Reading a nanobody interface on polyhydroxyalkanoic acid synthase

The target is polyhydroxyalkanoic acid synthase, or possibly one domain of it: MSSIDIRHDHSRTPAQARAAIEDAARKLTDRYGIASHWEGDTLRIARAGVDGAINLLPQQVQVTAELGFLLSAMQPMVESEIRRLLAEKLA

The starting nanobody is: EVQLVESGGGLVQAGGSLRLSCAASGSISSYDILGWYRQAPGKQRVVVASILGDDFTGYSNSVKGRFTISRDNAKNTVYLQMNSLKPEDTAVYYCWLQNPGGNKYWGQGTQVTVSS

Co-folded model of the target and the binder:
């Protein structure tokens, strides 16, 4: 079991941050088949082998994820991609 | 419901190369997670490489730079190119697939033996 916890500060409004996260989630669904749904200010992200959340906080986004055994070798690549996407969408 | 069959194993001297193939009985989707794990006698299984989509790949530290996973969806096949083989790579190698719904499949394995 592998765990990811990444925090990214931003200066966007809450609405702008939410829209950026929704756009990123749509791309993950299209490319990787990852389902998502909102629970308040948290976007839950799930598929078999990946259980994650994106928390909208004041001036910050926190991404957490749990990777199953079969995806454990991918953790560095997943972390790098999350950091890249957050920098791109919430610059 | 999906059957996976590994091939390409064998005996090879250290420093050599092998290419493992894994043929699936049905269509492989870009949403399927595929990979390889290996198990040596008396040892726990170890994930070797994983691939999601066409090019989102991961490798264990012991094989990085030496092994390459790839997939050919038109042929319903996953590959593991193994270069610079070491005796420590000796194991049974298993292909696996996990679909988005959580179903997991794996084959019966192919033996790789690396002699010094």
């Amino acid at each position: 079991m592998s765990s990811i916890d990444i925090r990214h500060d931003h200066s966007r409004t809450p609405a702008q941050a939410r829209a950026a996260i929704e756009d990123a989630a749509r791309k993950l669904t299209d490319r990787y088949g990852i389902a998502s749904h909102w629970e308040g200010d948290t976007l839950r992200i799930a598929r078999a082998g990946v259980d994650g959340a994106i928390n909208l906080l004041p001036q910050q986004v926190q991404v957490t994820a749990e990777l199953g055994f079969l995806l454990s070798a991918m953790q560095p690549m997943v972390e790098s991609e999350i950091r890249r996407l957050l920098a791109e969408k919430l610059a | 419901e999906v059957q996976l069959v590994e091939s390409g194993g064998g005996l090879v001297q250290a420093g050599g190369s092998l290419r493992l193939s894994c043929a699936a009985s049905g269509s492989i989707s870009s949403y399927d997670i595929l990979g390889w794990y290996r198990q040596a006698p008396g040892k726990q299984r170890v994930v070797v490489a994983s691939i999601l989509g066409d090019d989102f790949t991961g490798y264990s530290n012991s094989v990085k730079g030496r092994f390459t996973i790839s997939r050919d969806n038109a042929k319903n096949t996953v590959y593991l190119q193994m270069n610079s083989l070491k005796p420590e790579d000796t194991a049974v190698y298993y292909c696996w697939l996990q679909n988005p719904g959580g179903n997991k499949y794996w084959g019966q394995g192919t033996q790789v033996t690396v002699s010094s």

Residues are numbered sequentially along each chain, not by an antibody scheme. The site includes a largely nonpolar helical stretch of the target from Phe69 to Val78, a patch from Asp30 to Gly33, and neighboring Arg47 and Ala48. The binder meets it with all three CDR loops and with framework residues Arg45 and Val47. All structures and binding outcomes here are computational estimates, and none has been measured.

1. What does G58E do in the binder's CDR2? Computed binding goes down sharply. Gly58 only grazes the target's Ala73 and Met74, and the glutamate variant has no reliable pose. A charged side chain may fit poorly against these nonpolar neighbors.

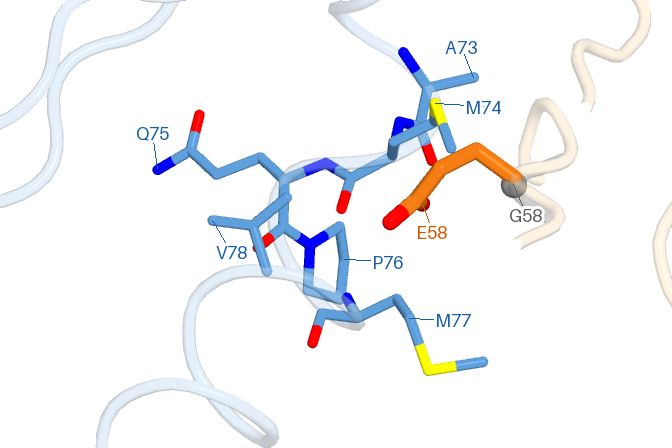
G58E laid onto the earlier pose near target Ala73 and Met74, with the old side chain gray, the new orange and target residues blue. In every panel, a dashed line is a polar contact in that particular model; the text goes by what most predictions agree on, which may be fewer bonds.

2. How does G58T, smaller and uncharged, compare with the starting design? The predicted effect is strongly negative, again without a dependable pose. Charge alone cannot explain both results. Space beside the target's Ala73 and Met74 may be tight, or the loop may need glycine's backbone freedom.

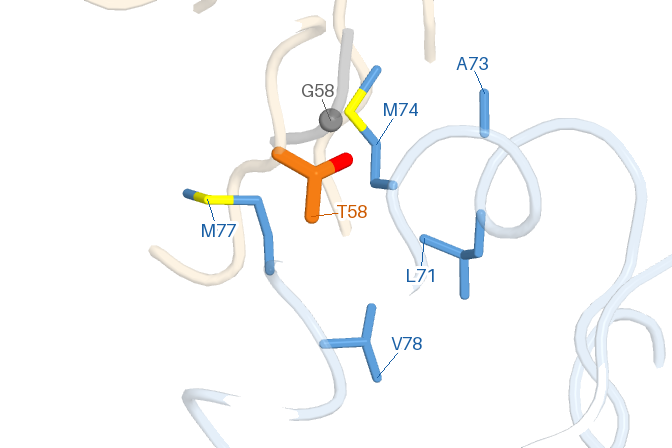
G58T with target Leu71, Ala73 and Met74.

3. What follows from G58I/W96L? Computed binding drops steeply, and the pose is uncertain. Isoleucine adds bulk at binder position 58, while leucine replaces the CDR3 ring that rests on the target's Leu70. Either change could contribute.

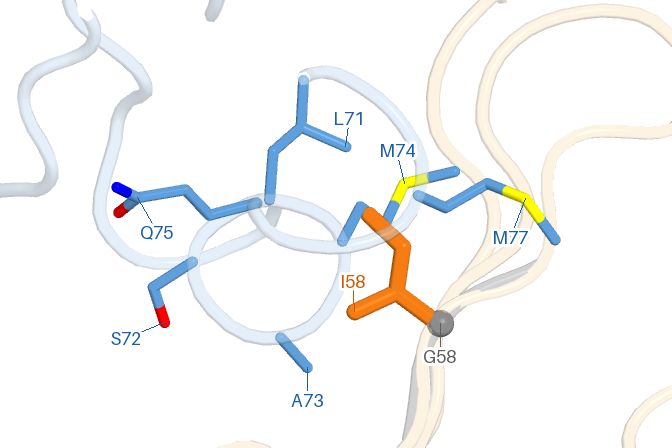
G58I laid onto the earlier pose beside target Ala73 and Met74.

4. How does S30G/Y59N fare? Computed binding stays about level. Before and after, binder position 30 just brushes the target's Arg31, and position 59 its Ala73, so both seem peripheral. The binder's Tyr37 gains contact with target Phe69, to no clear benefit.

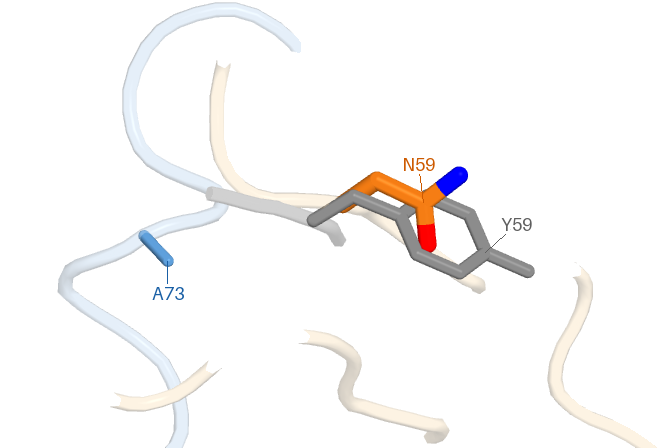
Y59N with target Ala73.

5. What happens with L52P in CDR2? The predicted effect is large and negative. The binder's Leu52 lies against the target's Tyr32, whereas the proline variant cannot be placed reliably. Proline has less reach and constrains the backbone, which may distort the loop.

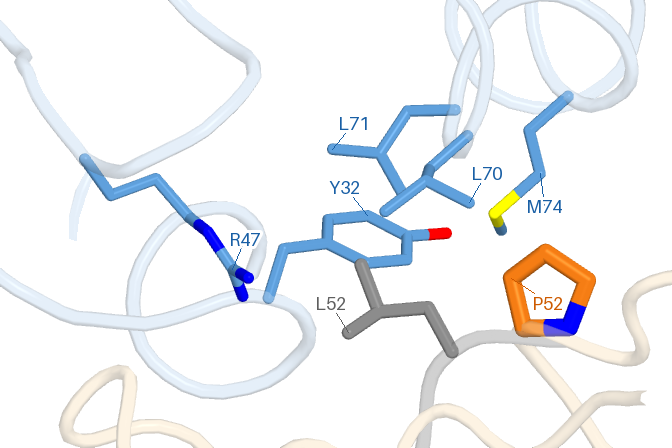
L52P with target Tyr32, Leu71 and Met74.

6. Where does G58L leave the design? Computed binding falls far, with no trustworthy pose. Leucine suits the target's Ala73 and Met74 chemically, yet fares like glutamate and threonine, supporting the idea that this position needs glycine's size or flexibility.

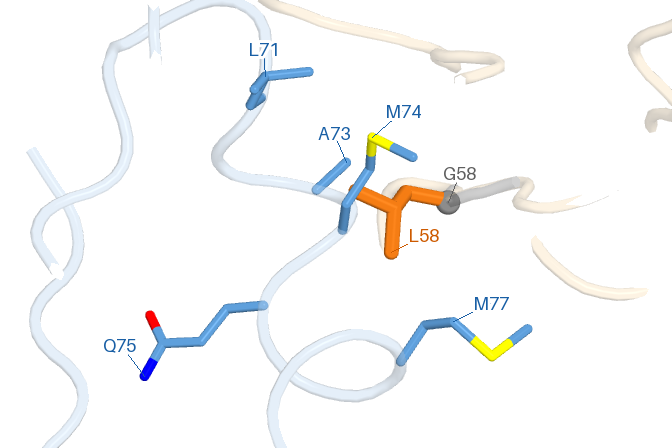
G58L laid onto the earlier pose near target Ala73 and Met74.

7. What is the effect of Y31N in CDR1? Computed binding goes down. The binder's Tyr31 covers target residues Asp30 through Gly33 and hydrogen-bonds to the Asp30 backbone. Asparagine keeps only the Tyr32 contact and a backbone hydrogen bond to target Arg47, so it probably covers too little of this patch.

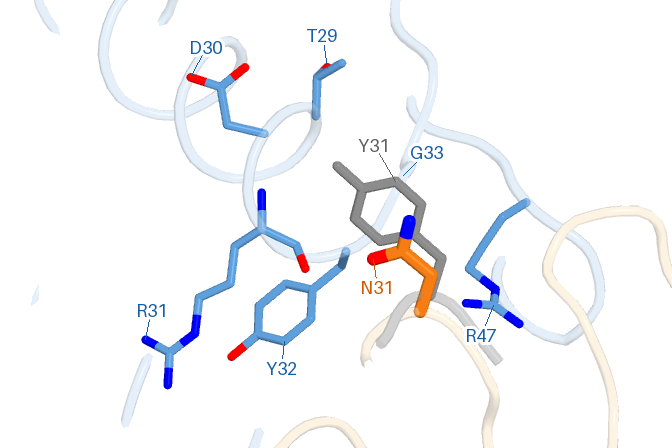
Y31N with target Asp30, Arg31, Tyr32, Gly33 and Arg47.

8. How does F56L/W96M perform? The predicted effect is heavily negative, and no convincing pose emerges. In the starting binder, Phe56 sits on the target's Met74, Met77 and Val78, and Trp96 on its Leu70. Both replacements are nonpolar, suggesting that size or shape matters at one or both positions.

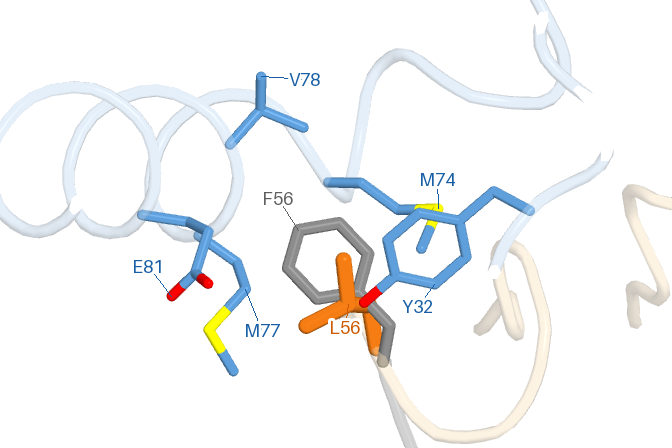
F56L laid onto the earlier pose by target Met74, Met77 and Val78.

9. What does Y31D bring? Computed binding declines, and the pose is unreliable. Aspartate is as short as asparagine and adds a negative charge near the target's Asp30, plausibly a poor exchange for tyrosine's broad contact.

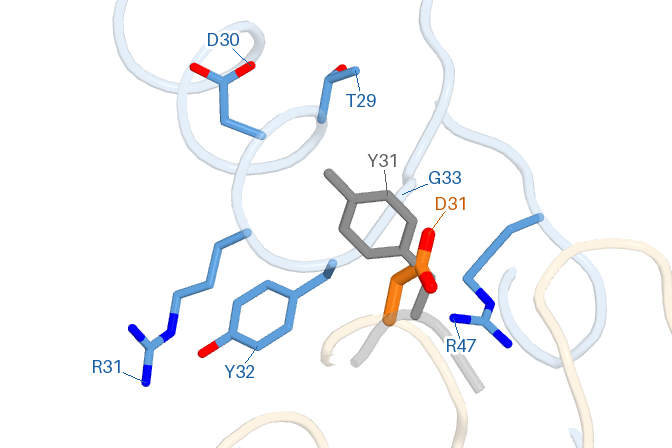
Y31D with target Asp30, Arg31, Tyr32 and Arg47.

10. What about F56S/W96Y? Computed binding goes far down, leaving no credible pose. Tyrosine keeps a ring at binder position 96, but small, polar serine can hardly replace phenylalanine on the target's methionines. That is a plausible cause, though neither change is tested alone.

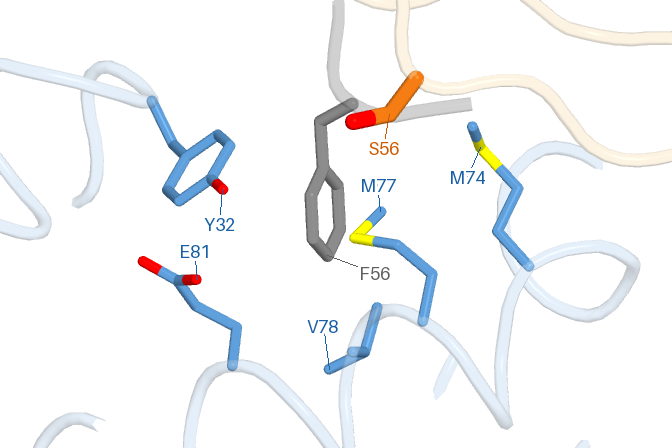
F56S with target Met74, Met77 and Val78.

11. What comes of G101D in CDR3? The predicted effect is about neutral. Glycine and aspartate alike only skim the target's Ala48, so the new charge probably lies outside the interface.

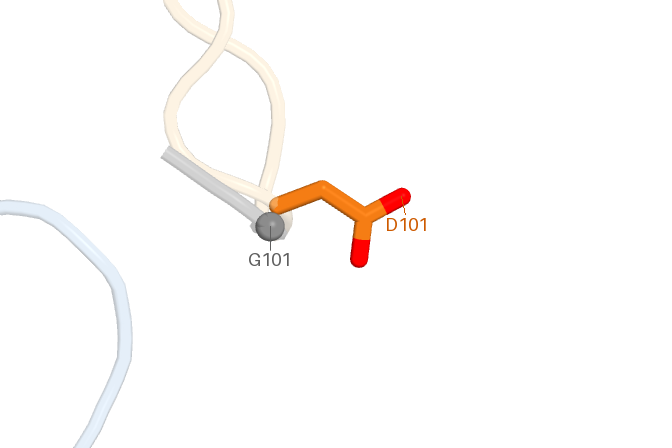
G101D, with no target residue close enough to be drawn.

12. How does I51K in CDR2 turn out? Computed binding hardly moves. Either side chain makes only glancing contact with the target's Met74. Elsewhere, the binder's Asp32 gains a salt bridge to target Arg47, and its Ile33 and Tyr37 reach target Leu70 and Phe69 respectively. Binder Tyr31 loses its hold on target Asp30 and Arg31, so gains and losses may cancel.

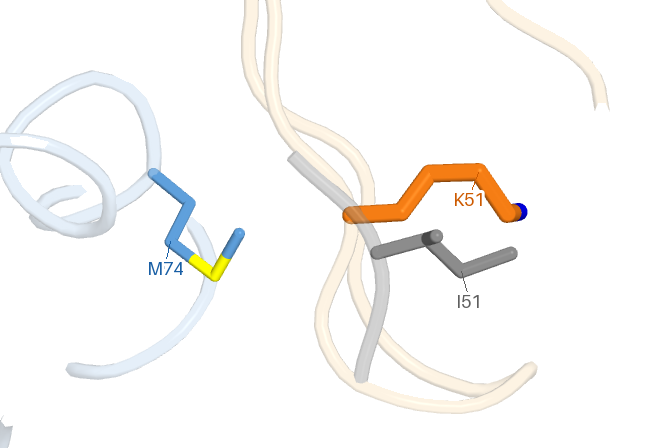
I51K with target Met74.

13. What does K104L do in CDR3? Computed binding goes up, and this variant becomes the best design so far. Both side chains contact the target's Leu70, but leucine offers it an uncharged, nonpolar partner, which probably helps. The binder's Trp96 also reaches target Leu71, while the salt bridge from binder Asp55 to target Arg31 disappears.

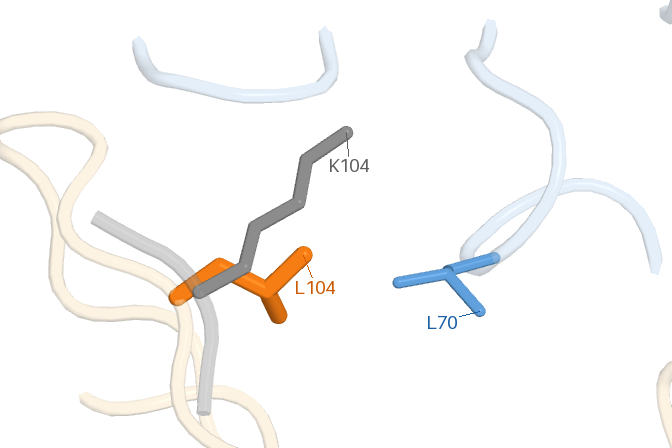
K104L with target Leu70.

14. With Leu104 carried forward, what does T57L do? Computed binding is essentially unchanged, and the change is not kept. Leucine, like threonine, scarcely meets the target's Met77. The salt bridge between binder Asp55 and target Arg31 returns, suggesting that it counts for little.

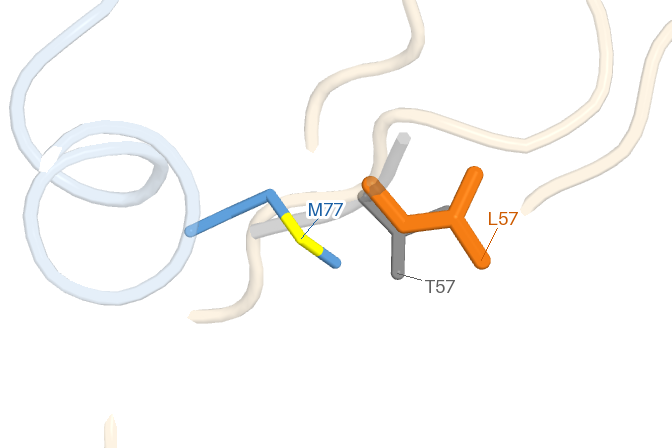
T57L with target Met77.

15. How does Y31R/G58R compare with the best design so far? The predicted effect is severely negative, with the pose in doubt. One arginine replaces the tyrosine beside the target's own Arg31, and the other replaces the glycine by its Ala73 and Met74. Earlier results at binder position 58 suggest that G58R could suffice, so Y31R cannot be judged separately.

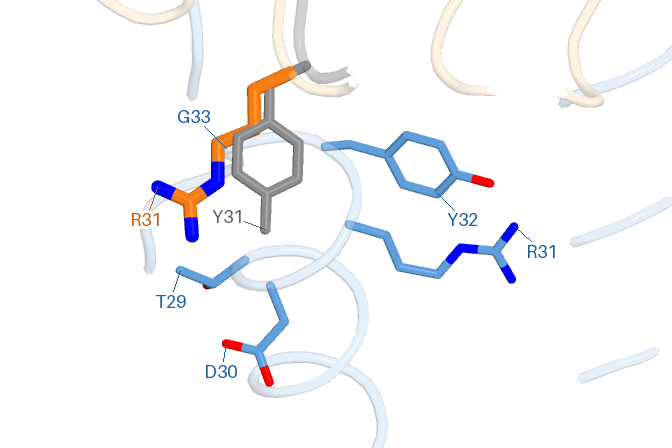
Y31R with target Asp30, Arg31, Tyr32 and Gly33.

16. What happens with I33K in CDR1? Computed binding plunges, and no reliable pose remains. The binder's Ile33 nestles against the target's Arg47 and Leu71. Lysine would put a positive charge beside an arginine and a nonpolar side chain, a likely mismatch with both.

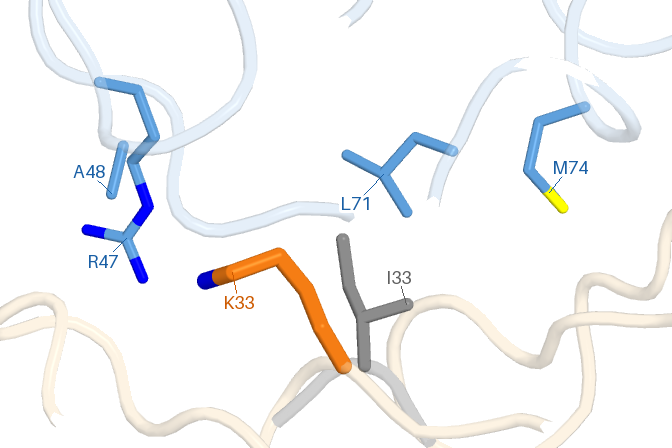
I33K with target Arg47, Leu71 and Met74.

17. And I33L, at the same position? Computed binding goes down. Leucine keeps the target's Leu71 and reaches Met74 but leaves Arg47. The binder's Trp96 also loses target Leu71, and a new backbone hydrogen bond from binder Tyr59 to target Ala73 does not compensate. Isoleucine's branching pattern seems to matter alongside its nonpolar character.

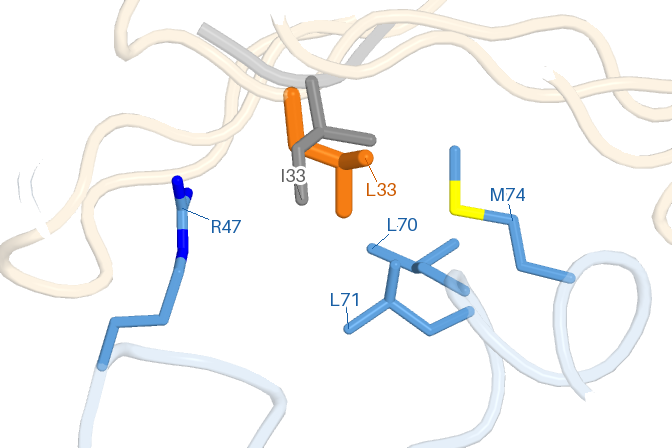
I33L with target Arg47, Leu71 and Met74.

18. What results from Y31L/P100L? The predicted effect is positive, and both changes join Leu104 in the best design so far. Binder Leu31 retains contact with target Tyr32 and Gly33 and the backbone hydrogen bond to Arg47, but gives up Asp30 and Arg31. Binder Leu100 keeps proline's contact with target Arg47 and adds Gly33. Backbone hydrogen bonds from binder position 100 to target Ala48 and from binder Gln98 to target Arg47 are lost. Better nonpolar packing around Gly33 may outweigh these losses, but neither change can be credited alone.

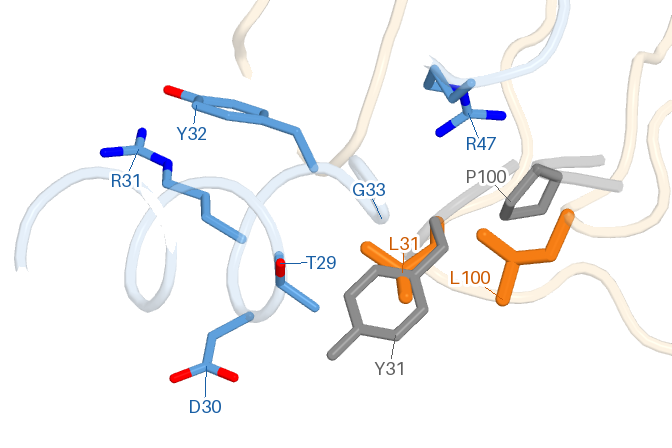
Y31L/P100L with target Tyr32, Gly33 and Arg47.

19. On that design, what does Q98L do? Computed binding rises, and the change is kept. Glutamine and leucine both lie against the target's Ala48, so no new contact explains the gain. A nonpolar side chain presumably suits alanine's methyl group better than an amide does.

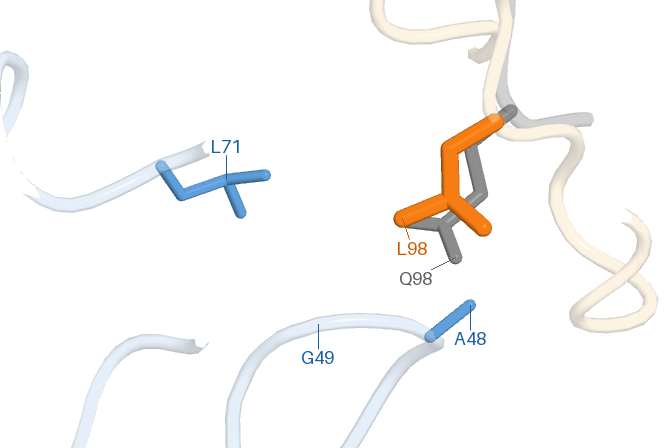
Q98L with target Ala48, Gly49 and Leu71.

The best design overall carries Y31L/Q98L/P100L/K104L, with a confidently modelled interface and computed binding far above that of the start: EVQLVESGGGLVQAGGSLRLSCAASGSISSLDILGWYRQAPGKQRVVVASILGDDFTGYSNSVKGRFTISRDNAKNTVYLQMNSLKPEDTAVYYCWLLNLGGNLYWGQGTQVTVSS

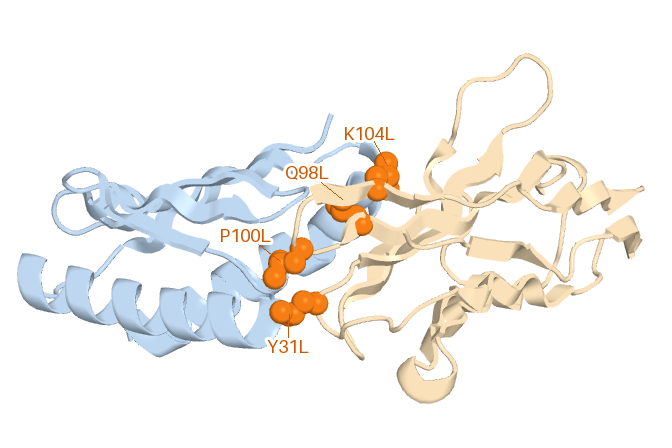
The whole final complex, with the target pale blue, the binder pale orange and the changed side chains as orange spheres.

The predictions favor a largely nonpolar binding face. In the binder's CDR3, they favor Leu104 against target Leu70 and Leu98 against Ala48, with Trp96 retained on Leu70 and Leu71. Binder Leu31 and Leu100 are favored as a pair around the target's Tyr32, Gly33 and Arg47. Binder Ile33 fits target Arg47 and Leu71, Leu52 rests on Tyr32, and Phe56 spans Tyr32, Met74, Met77, Val78 and Glu81. The two aromatics, Phe56 and Trp96, look worth keeping, though they are only ever replaced alongside another change. Binder Ser50 on target Met74, and framework Arg45 and Val47 around target Phe69, complete the face but go untested.

On the binder, the predictions argue against replacing Gly58 or Ile33, putting proline at 52, or using a short polar or acidic side chain at 31. The substitutions tried at fringe positions 30, 51, 57, 59 and 101 make little computed difference, and well-shaped nonpolar contact appears to count for more than extra salt bridges or hydrogen bonds.